# Designing a minibinder for a Unionidae galectin

Target, a galectin from Unionidae: MSRHKKPSVPFHKHLSLHGIDNIIIKGKVLHGGDRFNIWLQRGDGSDPEHVALVFDVRFSYGSDRNLIVCNDRKGGKWGSEERNANAFPFTYGEKFKMTIELHKDEYKIKVGEHHIKEFHHRMPVHDVDTLRVDGKVELEEVKIETILD

Starting binder: MKIKVVQEFRILKDGWPTARIKVYKDGELIVDRSIKKKDLKTNEIIFPDLGNLKVIIEDNDVKIEKLK

Modelled complex:
Amino acid sequence: MSRHKKPSVPFHKHLSLHGIDNIIIKGKVLHGGDRFNIWLQRGDGSDPEHVALVFDVRFSYGSDRNLIVCNDRKGGKWGSEERNANAFPFTYGEKFKMTIELHKDEYKIKVGEHHIKEFHHRMPVHDVDTLRVDGKVELEEVKIETILD
Amino acid sequence: MKIKVVQEFRILKDGWPTARIKVYKDGELIVDRSIKKKDLKTNEIIFPDLGNLKVIIEDNDVKIEKLK
Repeated sequence: MSRHKKPSVPFHKHLSLHGIDNIIIKGKVLHGGDRFNIWLQRGDGSDPEHVALVFDVRFSYGSDRNLIVCNDRKGGKWGSEERNANAFPFTYGEKFKMTIELHKDEYKIKVGEHHIKEFHHRMPVHDVDTLRVDGKVELEEVKIETILD
Repeated sequence: MKIKVVQEFRILKDGWPTARIKVYKDGELIVDRSIKKKDLKTNEIIFPDLGNLKVIIEDNDVKIEKLK
């Protein structure tokens, strides 16, 4: 019986965002990794020209230590980095539950019950067609909830 | 009436991916279906009480339309 199977990362999932959506990601931070990241992007590539949001979790990357960096990308050009998350709620070897809530003017990002970051929309939400998860992380579950009333 | 549509992608402990669509009506689970790669036909669920809201399941994607 094979025991060495691991979830695939990078992970890609096609998305259709409908205005009231929650993206829920359960995973586990790998020991000793430099970073992992969550992408809302156009296209399924590893170097997308259009990124609505990258949520980059940096344990040790360049001069950054235990820092969350968010940005967009338009036509291959990165926007202004936002480095002002409320906390760094990720720990080597530990499981996490992350929620990206789609709101009218912004993404609201929670880990567990803690609000971590708001990222104001810089491009239309309908341009997003791909969720990507990459870096030193294991995935357990990805859910997309759409609420209609 | 509140409808919640959930696309669930889970990696089982043996590494095998599963994908499901779940639909809740006022908190009650009314649909729980696999999203199968071999199914090439459109699966549709219509909710008359929400203006004929249509949930379309195609392979690994879910579309939500409101019929007139």

Every structure and binding effect described here is predicted by computation, not measured.

## The binder's first strand

Round 1 brings V6F and D14Y. The binder's Val6 rests against target Lys143 and Glu145, while its Asp14 has no steady partner. True or false: these mutations weaken predicted binding.

True, and greatly. No reliable pose emerges, so the cause is uncertain, though phenylalanine may crowd the site.

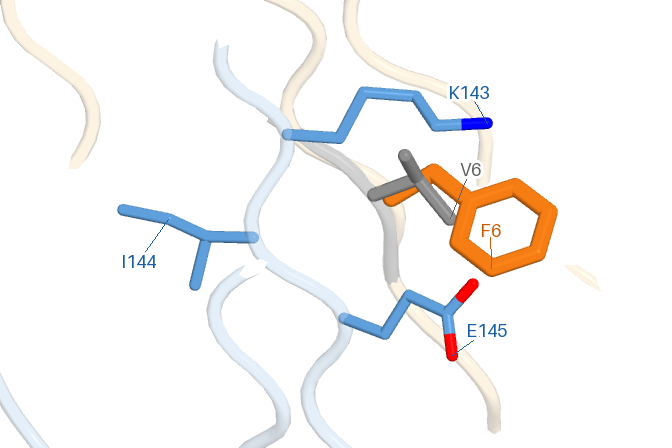
V6F beside target Lys143 and Glu145, with the old side chain gray, the new one orange and target residues blue. Here and below, any dashes link polar atoms that lie close in one sampled model; the text goes by what most predictions agree on, which may be fewer bonds.

Round 2 pairs V6E with I11L. The binder's Ile11 touches target Pro7 and hydrogen-bonds to Glu140, backbone to backbone. If the binder carried both mutations, would predicted binding get stronger?

No, it would weaken. Glu6 sits near target Glu145, where like charges probably repel, and Leu11 bonds to the backbone of target Lys5 instead of Glu140. Either could contribute.

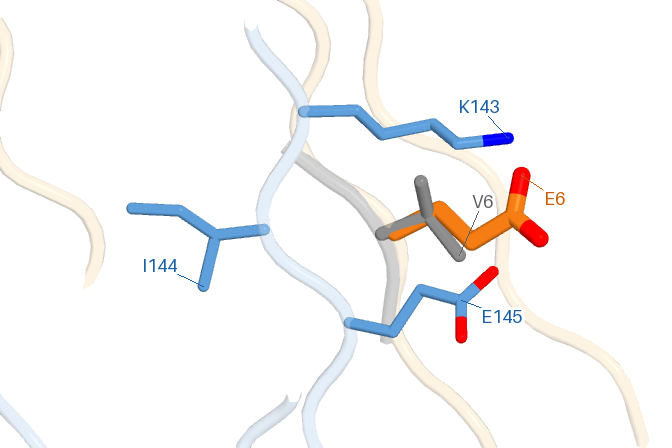
V6E near target Lys143 and Glu145.

Round 3 tries I3L and Q7M. The binder's Ile3 and Gln7 pack and pair backbones with target Leu148 and Ile144, respectively, and Gln7 also hydrogen-bonds to target Lys13. Are the mutations likely to strengthen binding?

No, they are predicted to weaken it. The pose is uncertain, but methionine lacks glutamine's polar amide, which may matter beside a lysine.

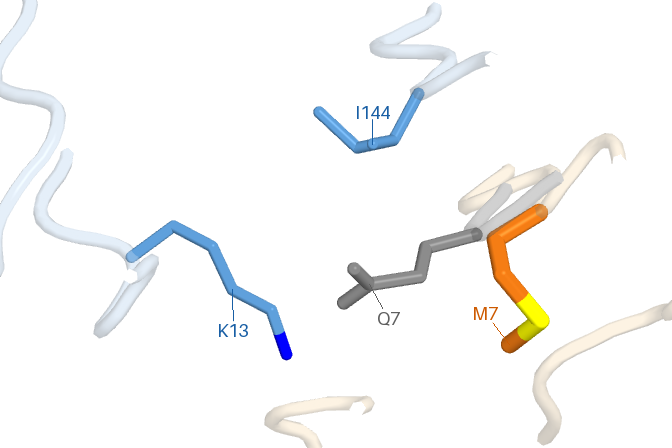
Q7M with target Lys13 and Ile144.

Round 4 combines K2I, V5T and V6H. The binder's Lys2 touches target Ile147, Val5 pairs with the backbone of target Thr146, and Val6 meets target Lys143 and Glu145. True or false: relative to the parent sequence, this set would favor binding.

False; it is predicted to disfavor binding strongly. Without a dependable pose, no single mutation can be blamed.

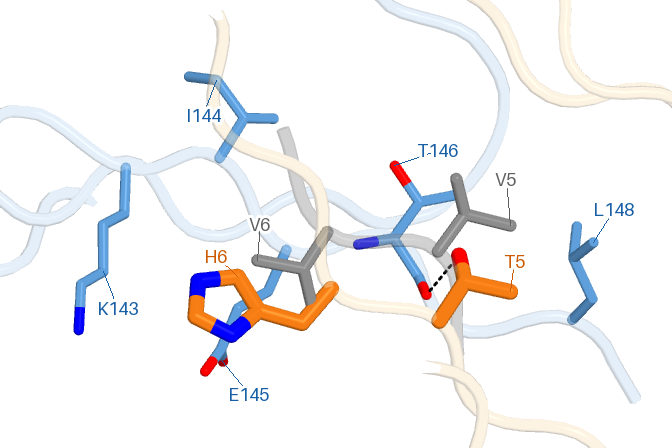
V5T and V6H along target Lys143 to Thr146.

Round 5 makes V5I, Q7W and F9L, at binder positions whose backbones pair with target Thr146, Ile144 and Val142. Is the predicted effect beneficial, detrimental or neutral?

Detrimental, severely so. The model cannot place the binder confidently. Reshaping three side chains on one face of the strand may spoil its fit.

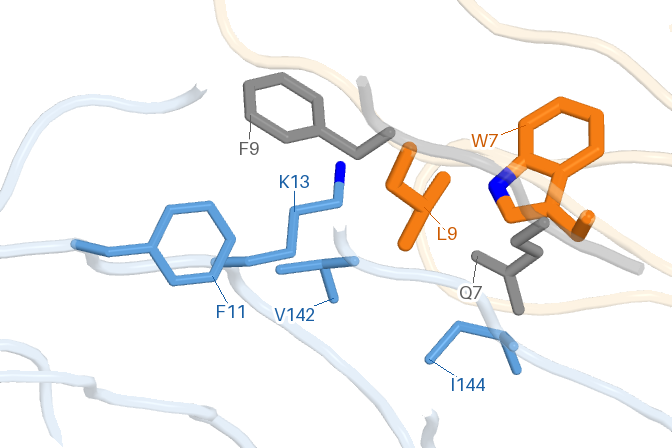
Q7W and F9L among target Phe11, Lys13, Val142 and Ile144.

## The strand and its flanking contacts

Round 6 tests I11V and L53E. The binder's Ile11 contacts target Pro7 and Glu140, and Leu53, in its fifth strand, leans on target Leu148. True or false: predicted binding becomes weaker.

True. No trustworthy pose is found, but a charged glutamate would plausibly make a poor neighbor for leucine.

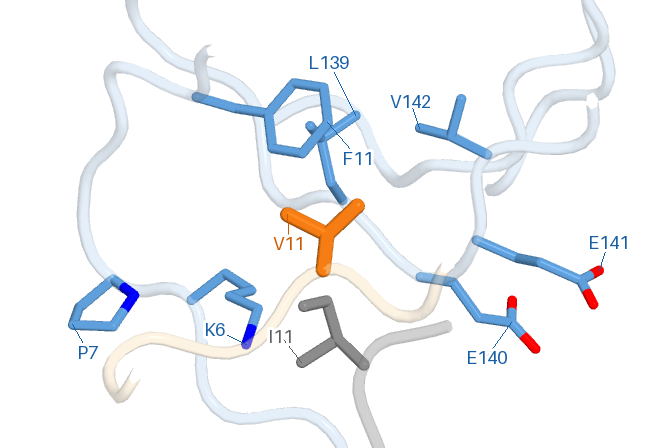
I11V near target Pro7, Phe11 and Glu140.

Round 7 joins V6M and Q7F, opposite target Lys143 to Glu145, with N60P. The binder's loop residue Asn60 makes a backbone hydrogen bond to target Lys13, also Gln7's partner. Would predicted binding get stronger?

No, it would weaken, and the pose is unresolved. Phenylalanine cannot replace Gln7's side-chain bond, and proline may distort the loop.

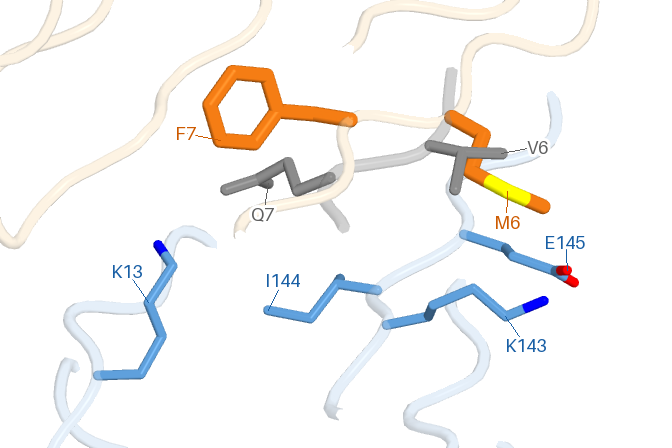
Q7F and V6M laid onto the parent's pose, beside target Lys13 and Lys143 to Glu145.

Round 8 introduces K4M, V5P and D61S. The binder's Lys4 touches target Ile147, Val5 pairs with target Thr146, and Asp61 grazes target His14 and Ser16. Is stronger binding likely?

No, much weaker binding is predicted, with no reliable pose. Proline is a suspect because it lacks the backbone NH used in strand pairing.

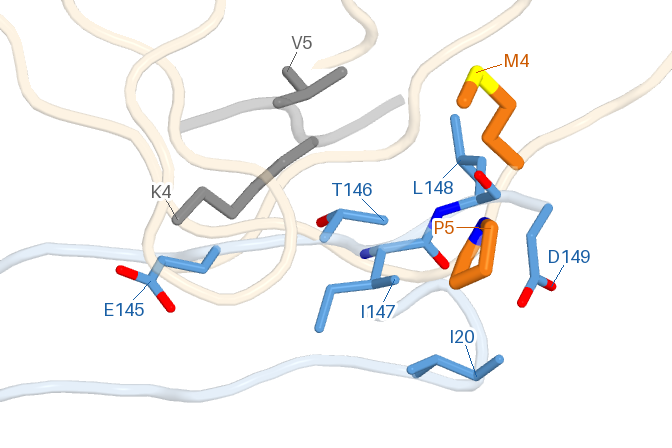
K4M and V5P laid onto the parent's pose, along target Glu145 to Leu148.

Round 9 tries K4I, D14N and N60H. The binder's Lys4 and Asn60 contact target Ile147 and Lys13, respectively, while Asp14 has no lasting contact. True or false: this set would favor binding over the parent sequence.

False; predicted binding is essentially unaffected, and the parent stays. Ile4 packs on target Glu145 instead, and Asn14 remains free. His60 keeps the bond to target Lys13, presumably because it uses the backbone.

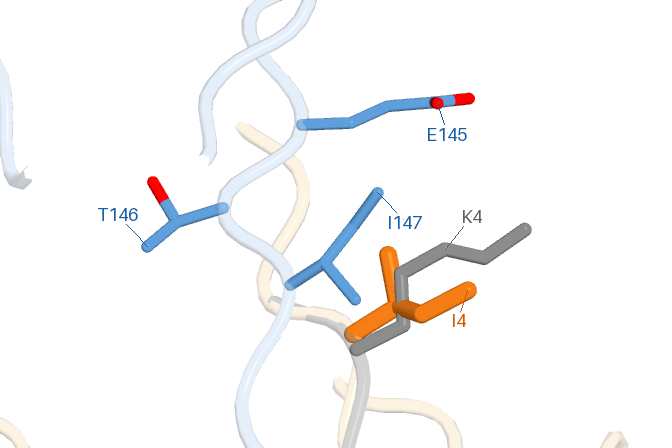
K4I beside target Glu145 and Ile147.

Round 10 revisits I11V, next to target Pro7 and Glu140, with D14H and G15I. In this binder loop, Asp14 is unengaged and Gly15 brushes target Lys5. Is the predicted effect beneficial, detrimental or neutral?

Neutral, so the parent stays. Val11 keeps the backbone bond and packs against target Ser8, Phe11, Leu139 and Glu140, while neither loop residue finds a steady partner. Valine seems tolerated, which points toward L53E as the problem in round 6.

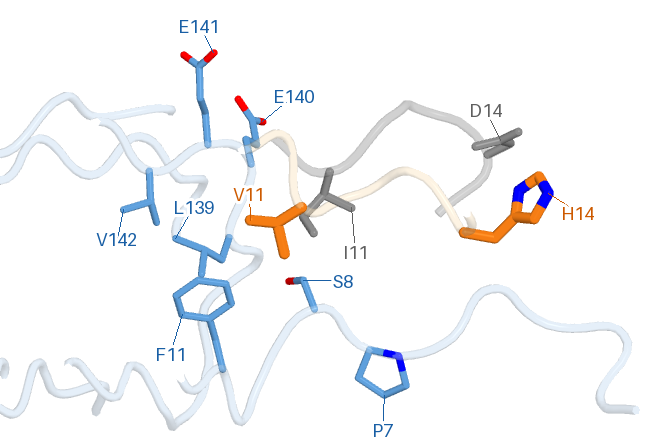
I11V and D14H, with target Ser8, Phe11, Leu139 and Glu140.

Round 11 pairs I3M with E8D. The binder's Ile3 lies against target Leu148, and Glu8 touches target Lys143 near the like-charged Glu141. True or false: predicted binding weakens.

True, sharply, and the pose is uncertain. Aspartate keeps the negative charge and favors strands less, though I3M may also contribute.

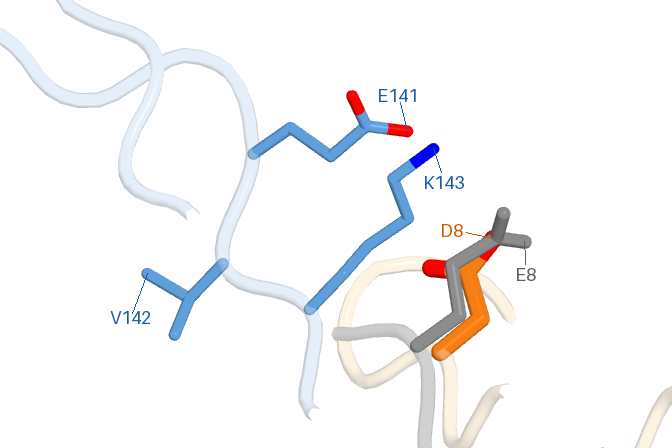
E8D near target Glu141 and Lys143.

Round 12 combines V5P, I11E and I64Y. The binder's Val5 and Ile11 pair with target Thr146 and Glu140, and Ile64, in its sixth strand, packs against target His18, Thr146 and Leu148. Would predicted binding get stronger?

No, it would weaken greatly, with no credible pose. Proline may interrupt the pairing, while glutamate and tyrosine may fit poorly where isoleucines packed.

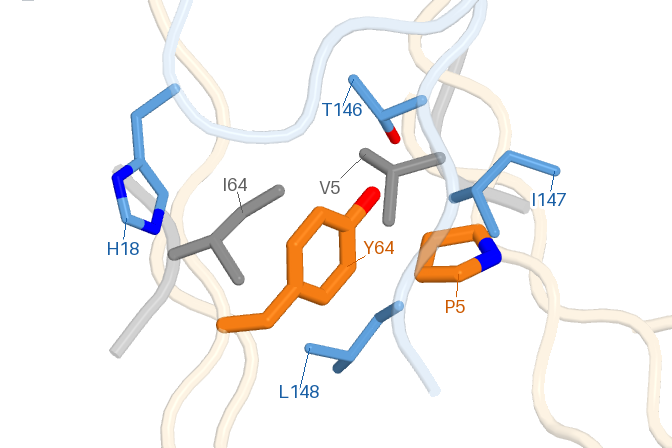
V5P and I64Y near target His18, Thr146 and Leu148.

## Around the target's Lys13 and Glu141

Round 13 makes F9I, N52G and D61N. The binder's Phe9 packs and pairs with target Val142, Asn52 has no steady partner, and Asp61 skims target His14 and Ser16. Is stronger binding likely?

Yes, a large gain is predicted, and this becomes the parent sequence. Ile9 keeps Val142 and adds target Phe11 and Lys13. Asn61 packs on target His14 and hydrogen-bonds to Ser16, Gly52 stays unengaged, and the binder's Asp14 gains a salt bridge to target Arg3. Isoleucine's strand-friendly branching may help, but the three mutations share the credit.

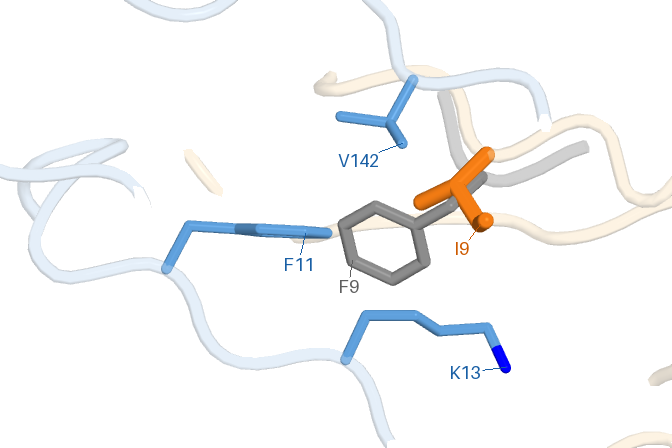
F9I among target Phe11, Lys13 and Val142.

Round 14 tests K4A and E8R. The binder's Lys4 now packs on target Ile147 and forms a salt bridge with Glu145, while Glu8 remains by target Glu141 and Lys143. True or false: relative to the new parent sequence, these would favor binding.

False; they are predicted to disfavor it. Ala4 only brushes the target, Arg8 packs on target Glu141 and Lys143, and the binder's Gln7 stops packing on Ile144. Losing the salt bridge may outweigh removing the repulsion.

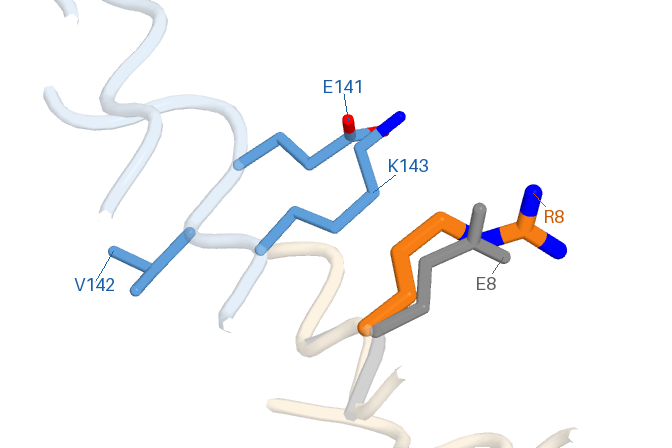
E8R beside target Glu141 and Lys143.

Round 15 replaces the same binder glutamate through E8I, alongside N43L at a fourth-strand position without steady target contact. Is the predicted effect beneficial, detrimental or neutral?

Beneficial, and both mutations carry forward. Ile8 lies against target Glu141 and Lys143, plausibly covering their hydrocarbon stems without repelling either, although it is not tested alone. Leu43 finds no partner. Elsewhere, the binder's Leu50 and Asn61 gain contacts with target Asp149 and Lys13, while its Lys4 and Gln7 lose some packing.

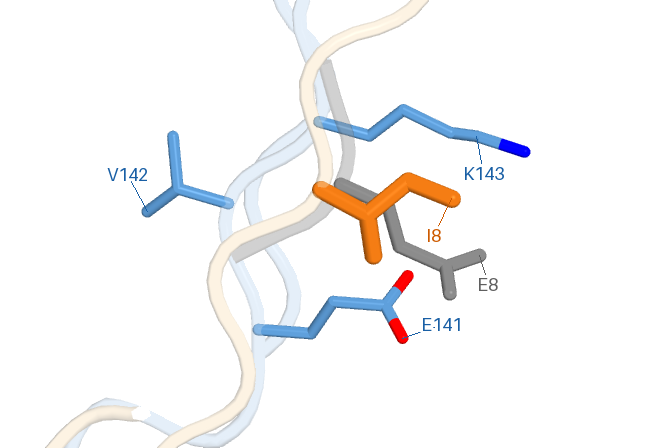
E8I beside target Glu141 and Lys143.

Round 16 brings T18I, A19T and V62L. The binder's Thr18 and Ala19 have no steady target contact, and Val62 grazes target His14 and Ser16. True or false: predicted binding weakens.

False, it strengthens, and all three are kept. Ile18 merely brushes target Lys13 and the others make no steady contact, so direct contacts do not explain the gain. The binder's Lys4 and Gln7 recover their packing and Trp16 reaches target Pro10, while a few contacts fade, including Gln7's bond to target Lys13.

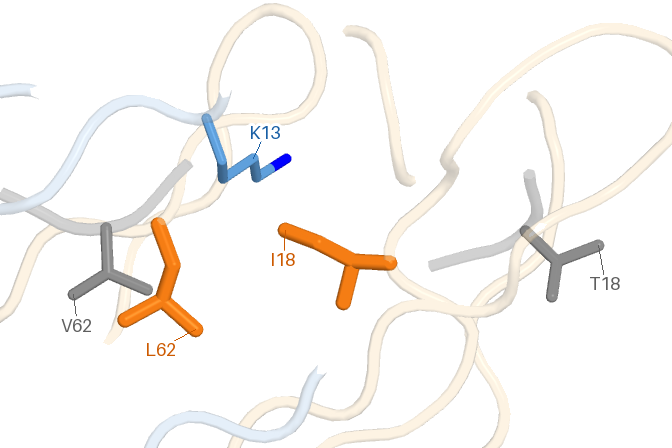
V62L and T18I, with target Lys13.

## The whole interface

The best design comes from round 16, with a confidently modelled interface and far stronger predicted binding than the start: MKIKVVQIIRILKDGWPITRIKVYKDGELIVDRSIKKKDLKTLEIIFPDLGGLKVIIEDNNLKIEKLK

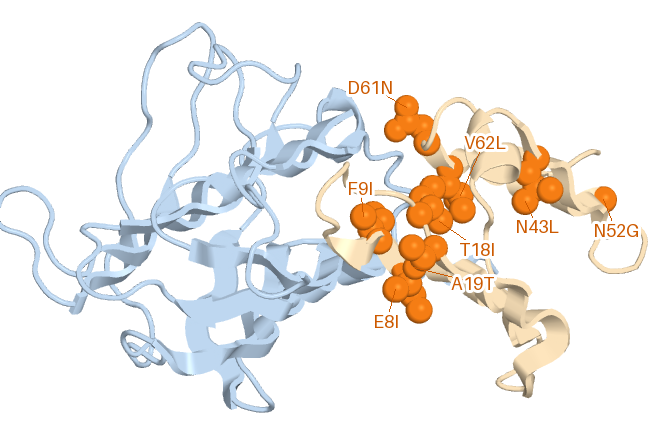
The final complex, with the target pale blue, the binder pale orange and side chains that differ from the start as orange spheres.

The predictions favor a binder strand whose positions 3, 5, 7, 9 and 11 pair backbones with target Leu148, Thr146, Ile144, Val142 and Glu140. Branched hydrophobic residues suit most of it: isoleucine at 3, 8 and 9, valine at 5 and 6, and isoleucine or valine at 11. The best design keeps Gln7, Lys4 beside target Glu145, and Arg10 bridging to target Glu141. From outside the strand, its Trp16 covers target Pro10 to His12, Asn60 bonds to target Lys13, and Ile64 packs on target His18 and Thr146.

The predictions argue against proline in the paired strand, acidic residues at binder positions 6, 8, 11 and 53, and aromatic rings at 6 and 7. Because every round changes several residues, each single-position preference remains an inference.